# Shaping a nanobody against a DUF721 domain-containing protein

The starting design is a 120-residue nanobody (VHH) set against a largely helical face of its target, a DUF721 domain-containing protein from the Parcubacteria group. All structures and effects here come from comparing computer predictions, not from measurement.

Target: MLMKDFDTLGAIIGRGNMKRGLGLQVEAAMVLEYCKELLVKEWPEEIAQQIRPVSVSNKILKLASKNSQLLAEMRFKETDLIEAINLKFGVEHINKIQFILI

Starting nanobody: DVQLVESGGGLVQPGGSLRLSCAASGDVSSINFMGWYRQAPGKQRELVATINSRGVAFYADSVKGRFTISRDNAKNTVYLQMNSLRPEDTAVYYCNALTGGFRGSSESYWGQGTLVTVSS

The predicted pose of the binder on its target:
Amino acid sequence: MLMKDFDTLGAIIGRGNMKRGLGLQVEAAMVLEYCKELLVKEWPEEIAQQIRPVSVSNKILKLASKNSQLLAEMRFKETDLIEAINLKFGVEHINKIQFILI
Amino acid sequence: DVQLVESGGGLVQPGGSLRLSCAASGDVSSINFMGWYRQAPGKQRELVATINSRGVAFYADSVKGRFTISRDNAKNTVYLQMNSLRPEDTAVYYCNALTGGFRGSSESYWGQGTLVTVSS
């Protein structure tokens, strides 16, 4: 019951949302966690960990990395990533990715 | 399925050089990344270098400037040129291939390994 007392981990939010089915609200944290799962399917895990999903707002997903070469490679995969996310969360849930060098 | 065969390991003195090769066969058209991992006794396997089908390479910090990965797509072969070798580079080196992507299944394939020993 720890999760009910706090704005908490996506696992509990995801469980509640999936269990009810109706009235579900997709939260940014759910999209960010799923994005992390997708990244390790495309990239070796050690490389994927260098990409940080930061936020989702106004249908824009922000991805950050210290590795500019990796961000350049991600740009070639932008459409595929958008489509994979929208397949899970609904048509046009995101429509653009911002790549942020940090 | 993908099969990977490594070669080029051996014994070398500190400061020396070796070149590893890894040839892929089987369903090679789906390979996105090929690369090298290494495992020293008592340690976890770690990424050394990997290169995608477009020739873009990524390196562990510990080998940057000393190791160079390259890929010959016509031969489905990846090479690791190891220069300025140190005793801490001693490990079994494993070739790895990663298939798939965001929209498909993803599989990781491993060679059987080639031993590199750096010792005086």

Numbering runs sequentially along each chain, and residues belong to the nanobody unless marked as the target's. F33 in CDR1 and L98 in CDR3 rest against the target's W43–P44 loop, with framework Y37 and L47 at neighboring target E46. CDR2 reaches target Q69, L70, E73 and F76, while F102 in CDR3 lies among target L38, L39, E42, K77, D80 and L81. Each round makes swaps in the running best and is judged against it.

## The CDR contacts

Round 1 tries V56→L/F102→N. V56 touches target Q69 and E73, and F102 has the broad contacts just described. The pair is predicted to impair binding greatly. L56 keeps both partners, but N102 holds none, so losing the large ring is the likelier cause.

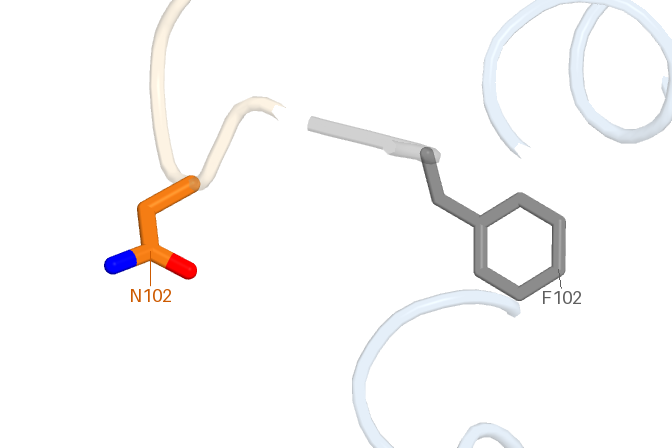
F102→N, with the old binder laid onto the new pose and no target residue near enough to draw; close-ups show old side chains in gray, new ones in orange and target residues in blue. Here and below, any dashes link polar atoms that lie close in one sampled model; the text counts only contacts that most of the models share.

In round 2, F33→E/R54→S replaces a ring against target W43 and P44 and an arginine that forms a salt bridge with target E73 and touches target F76. Predicted binding is severely impaired. The variant has no reliable placement, so contacts cannot show which swap matters more.

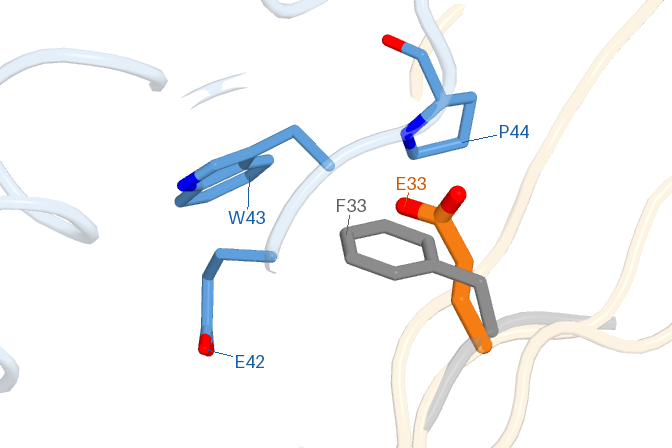
F33→E, with the variant laid onto the earlier pose, beside target E42, W43 and P44.

## Around the target's W43 loop

Round 3 makes L98→F/G104→I in CDR3, where L98 meets target W43 and P44 and G104 only grazes target K41. This is predicted to improve binding and becomes the running best. F98 spans target K41 through P44, G101 gains a backbone hydrogen bond to target K41, and T50 reaches target I47. I104 remains peripheral, suggesting that the broader ring at 98 supplies the gain.

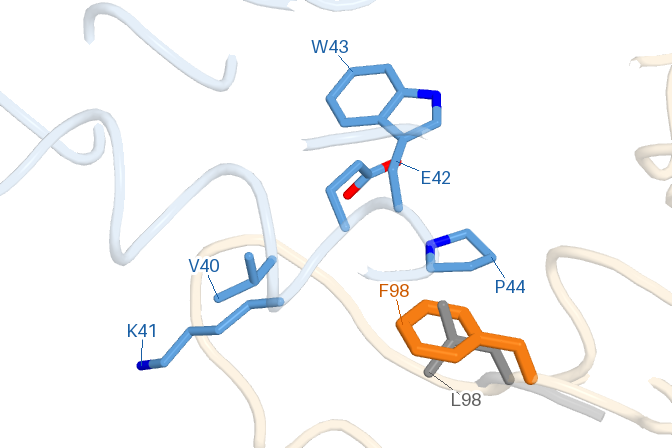
L98→F beside target V40 through P44.

Round 4, F33→N/I104→G, changes the ring against target W43 and P44 and the isoleucine skimming target K41. The swaps are predicted to impair binding. N33 only brushes the loop and G104 contributes little, so lost nonpolar contact at 33 is a plausible cost.

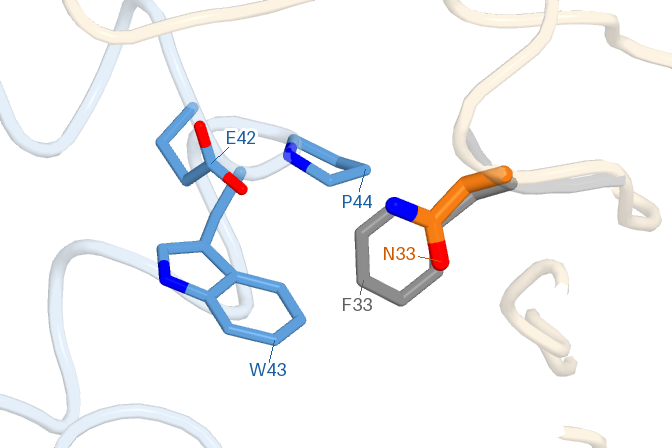
F33→N beside target E42, W43 and P44.

Round 5 takes F33→N/F98→K, replacing both rings on the target's W43 loop. Predicted binding is essentially unchanged, and the running best stays. N33 now hydrogen-bonds to the backbone of target E42, and K98 to that of target V40 while lying along target K41 and W43. These polar bonds may compensate for the rings.

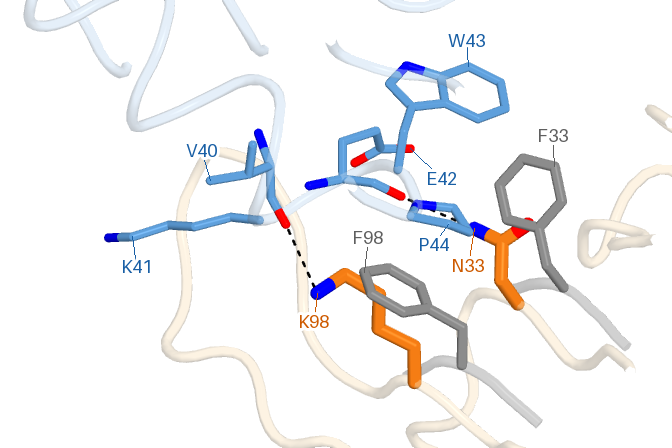
F98→K and F33→N beside target V40 through P44.

Round 6 introduces T50→S/F98→Y. T50 in CDR2 touches target I47, and F98 covers target K41 through P44. The combination is predicted to impair binding. S50 nearly loses its partner, while Y98 gives up target K41 but hydrogen-bonds to the target backbone at V40 and W43. These contacts leave the cause unclear.

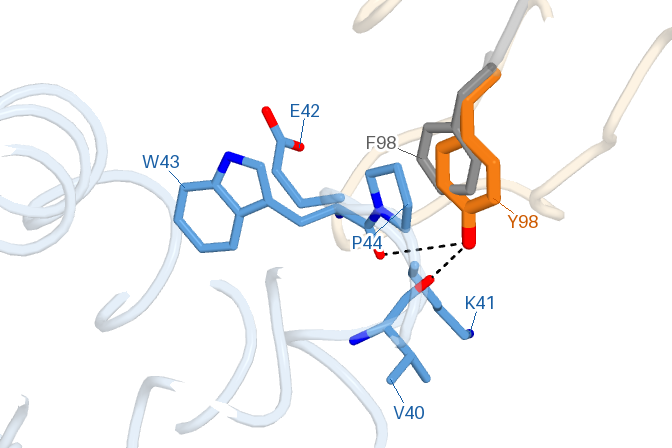
F98→Y beside target V40 through P44.

With V56→E/F98→L, round 7 alters the valine against target Q69 and E73 and the ring across the loop. A large impairment of binding is predicted. E56 hydrogen-bonds to target Q69 but brings negative charge close to target E73, and L98 reaches only target W43 and P44. Repulsion and reduced coverage may both contribute.

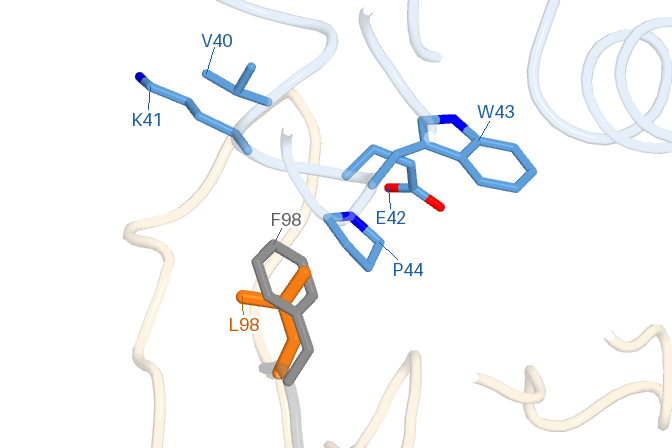
F98→L beside target V40 through P44.

## The rim near target K41 and E42

Round 8 combines N32→S/S105→T/S106→P. N32 hydrogen-bonds to the backbone of target E42, S105 has no lasting partner, and S106 touches target K41. Together they are predicted to improve binding and are carried forward. S32 loses the bond, T105 stays free and P106 keeps target K41, which F98 leaves. Contacts do not explain the gain, though proline may stiffen CDR3.

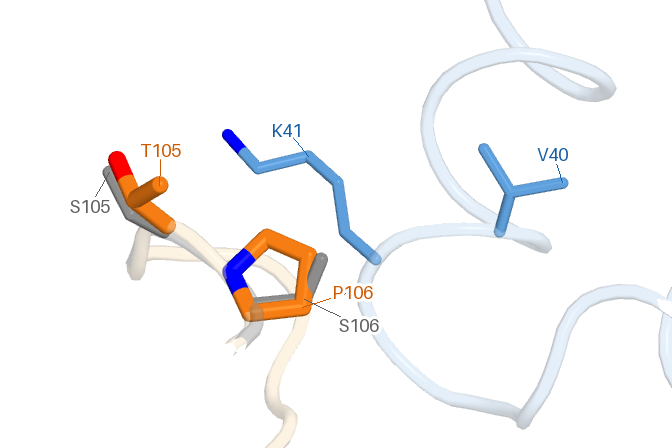
S106→P and S105→T near target V40 and K41.

Round 9 tests F33→Y/G100→T, at the ring against target W43 and P44 and a CDR3 glycine grazing target K41 and E42. Binding is predicted to be greatly impaired. Y33 adds a hydrogen bond to target W43 and T100 presses against target K41 and E42, but F98's contact and F102's backbone bond with target E42 disappear. The added bulk may displace CDR3.

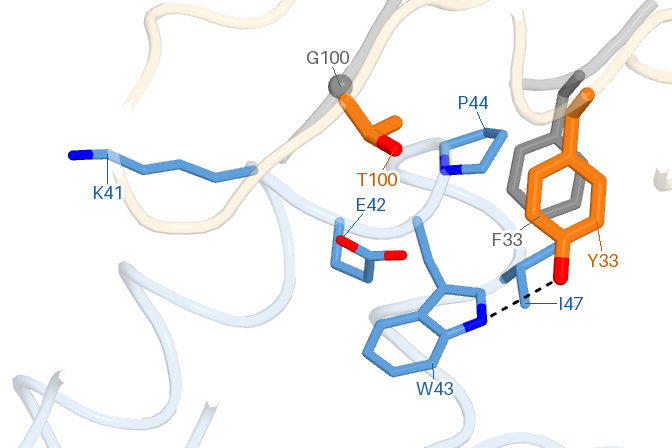
F33→Y and G100→T beside target K41 through P44 and I47.

In round 10, R54→I/G101→A changes the salt-bridge partner of target E73 and the glycine bonded to the backbone of target K41. The prediction is a steep impairment of binding. A101 preserves its bond while I54 loses touch with the target, pointing toward the missing arginine.

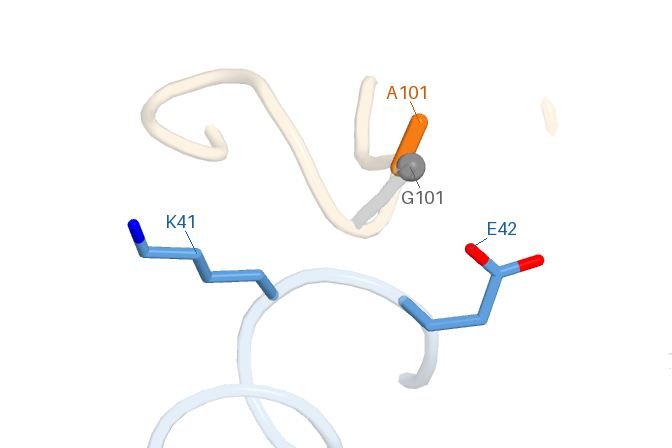
G101→A beside target K41 and E42.

## The target's helices and adjoining loop

Round 11 makes F102→N/I104→W. F102 lies among target L38, E42, K77, D80 and L81, and I104 skims target K41. This is predicted to impair binding. N102 meets only target D80, with a hydrogen bond, and W104 finds no stable partner. The bond seems a poor substitute for the ring's coverage.

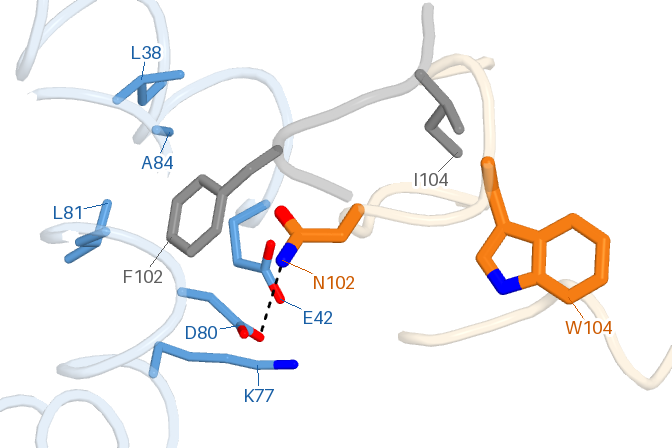
F102→N and I104→W near target L38, E42, K77, D80, L81 and A84.

Round 12, R54→L/F58→V, concerns CDR2, where R54 engages target E73 and F76 and F58 touches target I47 and L70. The pair is predicted to impair binding sharply. L54 hardly reaches target E73 and V58 retains only target I47, so lost charge pairing and nonpolar contact probably both count.

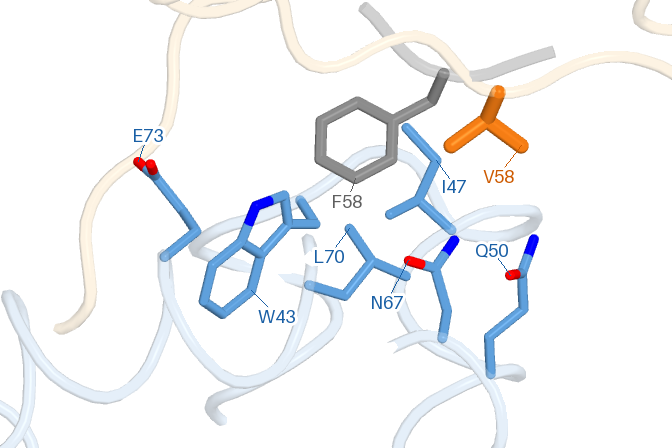
F58→V near target W43, I47, Q50, N67, L70 and E73.

Round 13 brings F33→W/T50→A. F33 rests against target W43 and P44, and T50 against target I47. Binding is predicted to improve, making this the running best. W33 extends to target I47 and L70, A50 recedes, and F58 gains target Q50. The smaller alanine may make room for tryptophan to bridge loop and helices, though neither swap is tested alone.

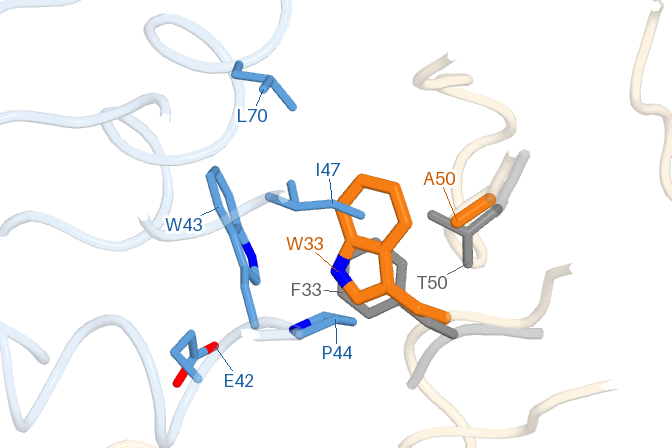
F33→W and T50→A beside target E42, W43, P44, I47 and L70.

## CDR3 and its neighbors

For round 14, S32→K/G101→F replaces a serine grazing target E42 and the glycine bonded to target K41. Predicted binding is heavily impaired. K32 finds no lasting partner. F101 keeps the backbone bond, but F102 loses its own to target E42 and W33 leaves target L70, perhaps because bulk shifts the fit.

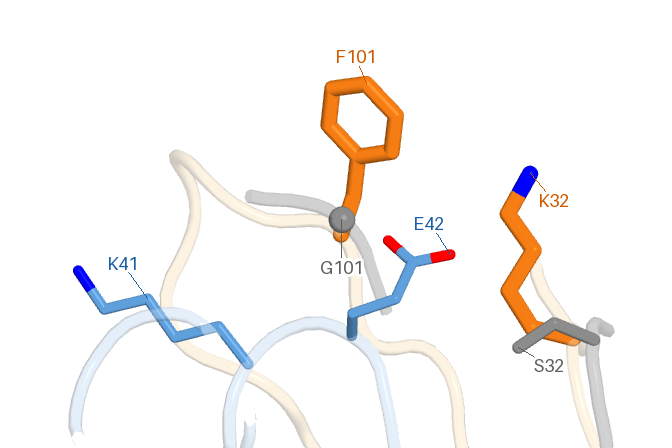
G101→F and S32→K near target K41 and E42.

Round 15 applies R54→L/F102→D to the arginine paired with target E73 and the ring between target L38 and L81. This is predicted to impair binding greatly. L54 has no stable contact, and D102 only brushes target E42. Aspartate probably suits this site poorly, being small and charged like target E42 and D80.

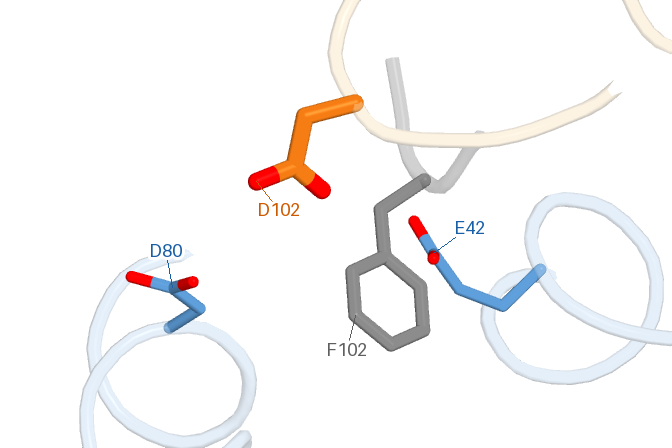
F102→D, with the old binder laid onto the new pose, near target E42 and D80.

In round 16, R54→T/F98→I changes the same arginine and the ring over target E42, W43 and P44. A severe impairment of binding is predicted. T54 scarcely meets target E73 and I98 keeps only target P44, so both shorter side chains may lack the necessary reach.

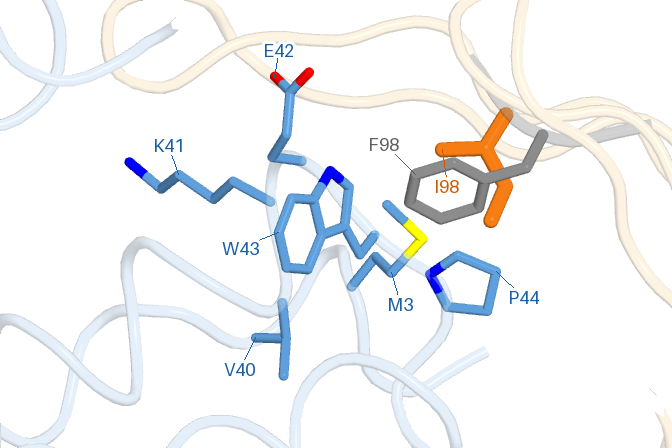
F98→I near target M3 and V40 through P44.

Round 17 pairs F98→I/F102→Y, altering the rings over the target loop and between target L38 and L81. Binding is predicted to be greatly impaired. I98 again holds only target P44. Y102 keeps the ring's neighbors and hydrogen-bonds to target W43, but loses the backbone bonds to target K41 and E42. Either loss could be responsible.

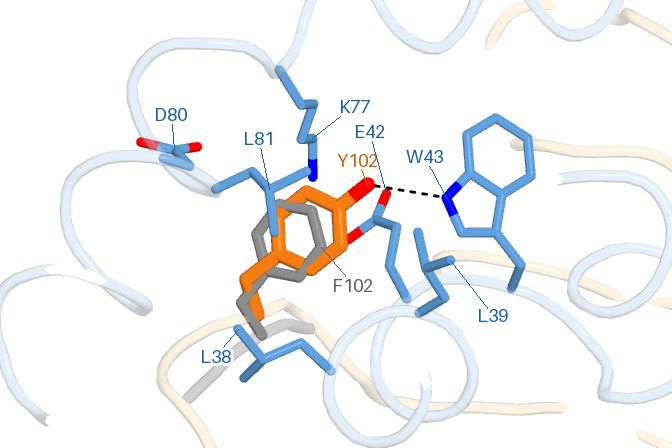
F102→Y among target L38, L39, E42, W43, K77, D80 and L81.

Round 18 tries W33→E/F98→W. W33 covers target W43, P44, I47 and L70, and F98 covers target E42 through P44. The swaps are predicted to impair binding markedly. W98 retains target W43 and P44 and bonds to the target backbone at K41 and E42, while E33 makes only glancing contact. A charge replacing the large nonpolar ring is the likelier problem.

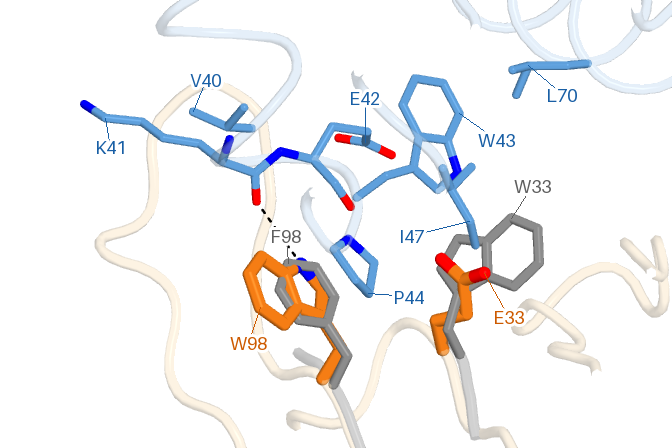
F98→W and W33→E near target V40 through P44, I47 and L70.

Round 19 makes F58→M/G101→K, where F58 touches target I47, Q50 and L70 and G101 bonds to the backbone of target K41. This is predicted to impair binding. K101 preserves that bond, but M58 keeps only target L70, suggesting that methionine covers this patch less well.

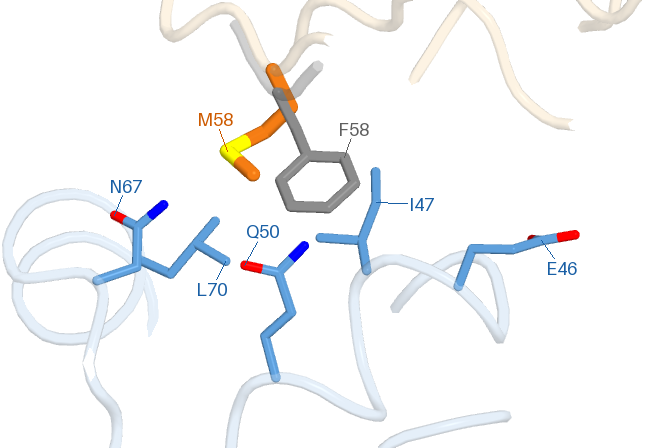
F58→M near target E46, I47, Q50, N67 and L70.

## What the target wants

The overall best is the round 13 design, carrying N32→S/F33→W/T50→A/L98→F/G104→I/S105→T/S106→P. Its interface is modelled with confidence, and it is predicted to bind far better than the start.

Final nanobody: DVQLVESGGGLVQPGGSLRLSCAASGDVSSISWMGWYRQAPGKQRELVAAINSRGVAFYADSVKGRFTISRDNAKNTVYLQMNSLRPEDTAVYYCNAFTGGFRITPESYWGQGTLVTVSS

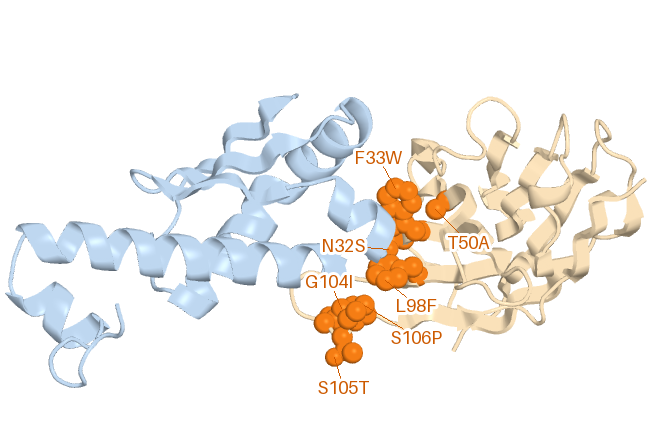
The final complex, with the target pale blue, the nanobody pale orange and side chains that differ from the start as orange spheres.

The predictions favor aromatic coverage: W33, alongside a small A50, bridging the target's W43 loop to its I47 and L70; F98 across that loop; F58 against target I47, Q50 and L70; and F102 between target L38 and L81. They also favor R54 opposite target E73, since every variant lacking it fares far worse, and glycines at 100 and 101, where CDR3 runs close to the target backbone. P106 is part of a favorable set of swaps at the rim.

The predictions disfavor acidic side chains at 33, 56 and 102, and shorter aliphatic ones at 58 and 98. Extra hydrogen bonds seldom repay lost coverage, although N33 with K98 roughly matches two phenylalanines. Because swaps always come in groups, each single-position preference remains an inference.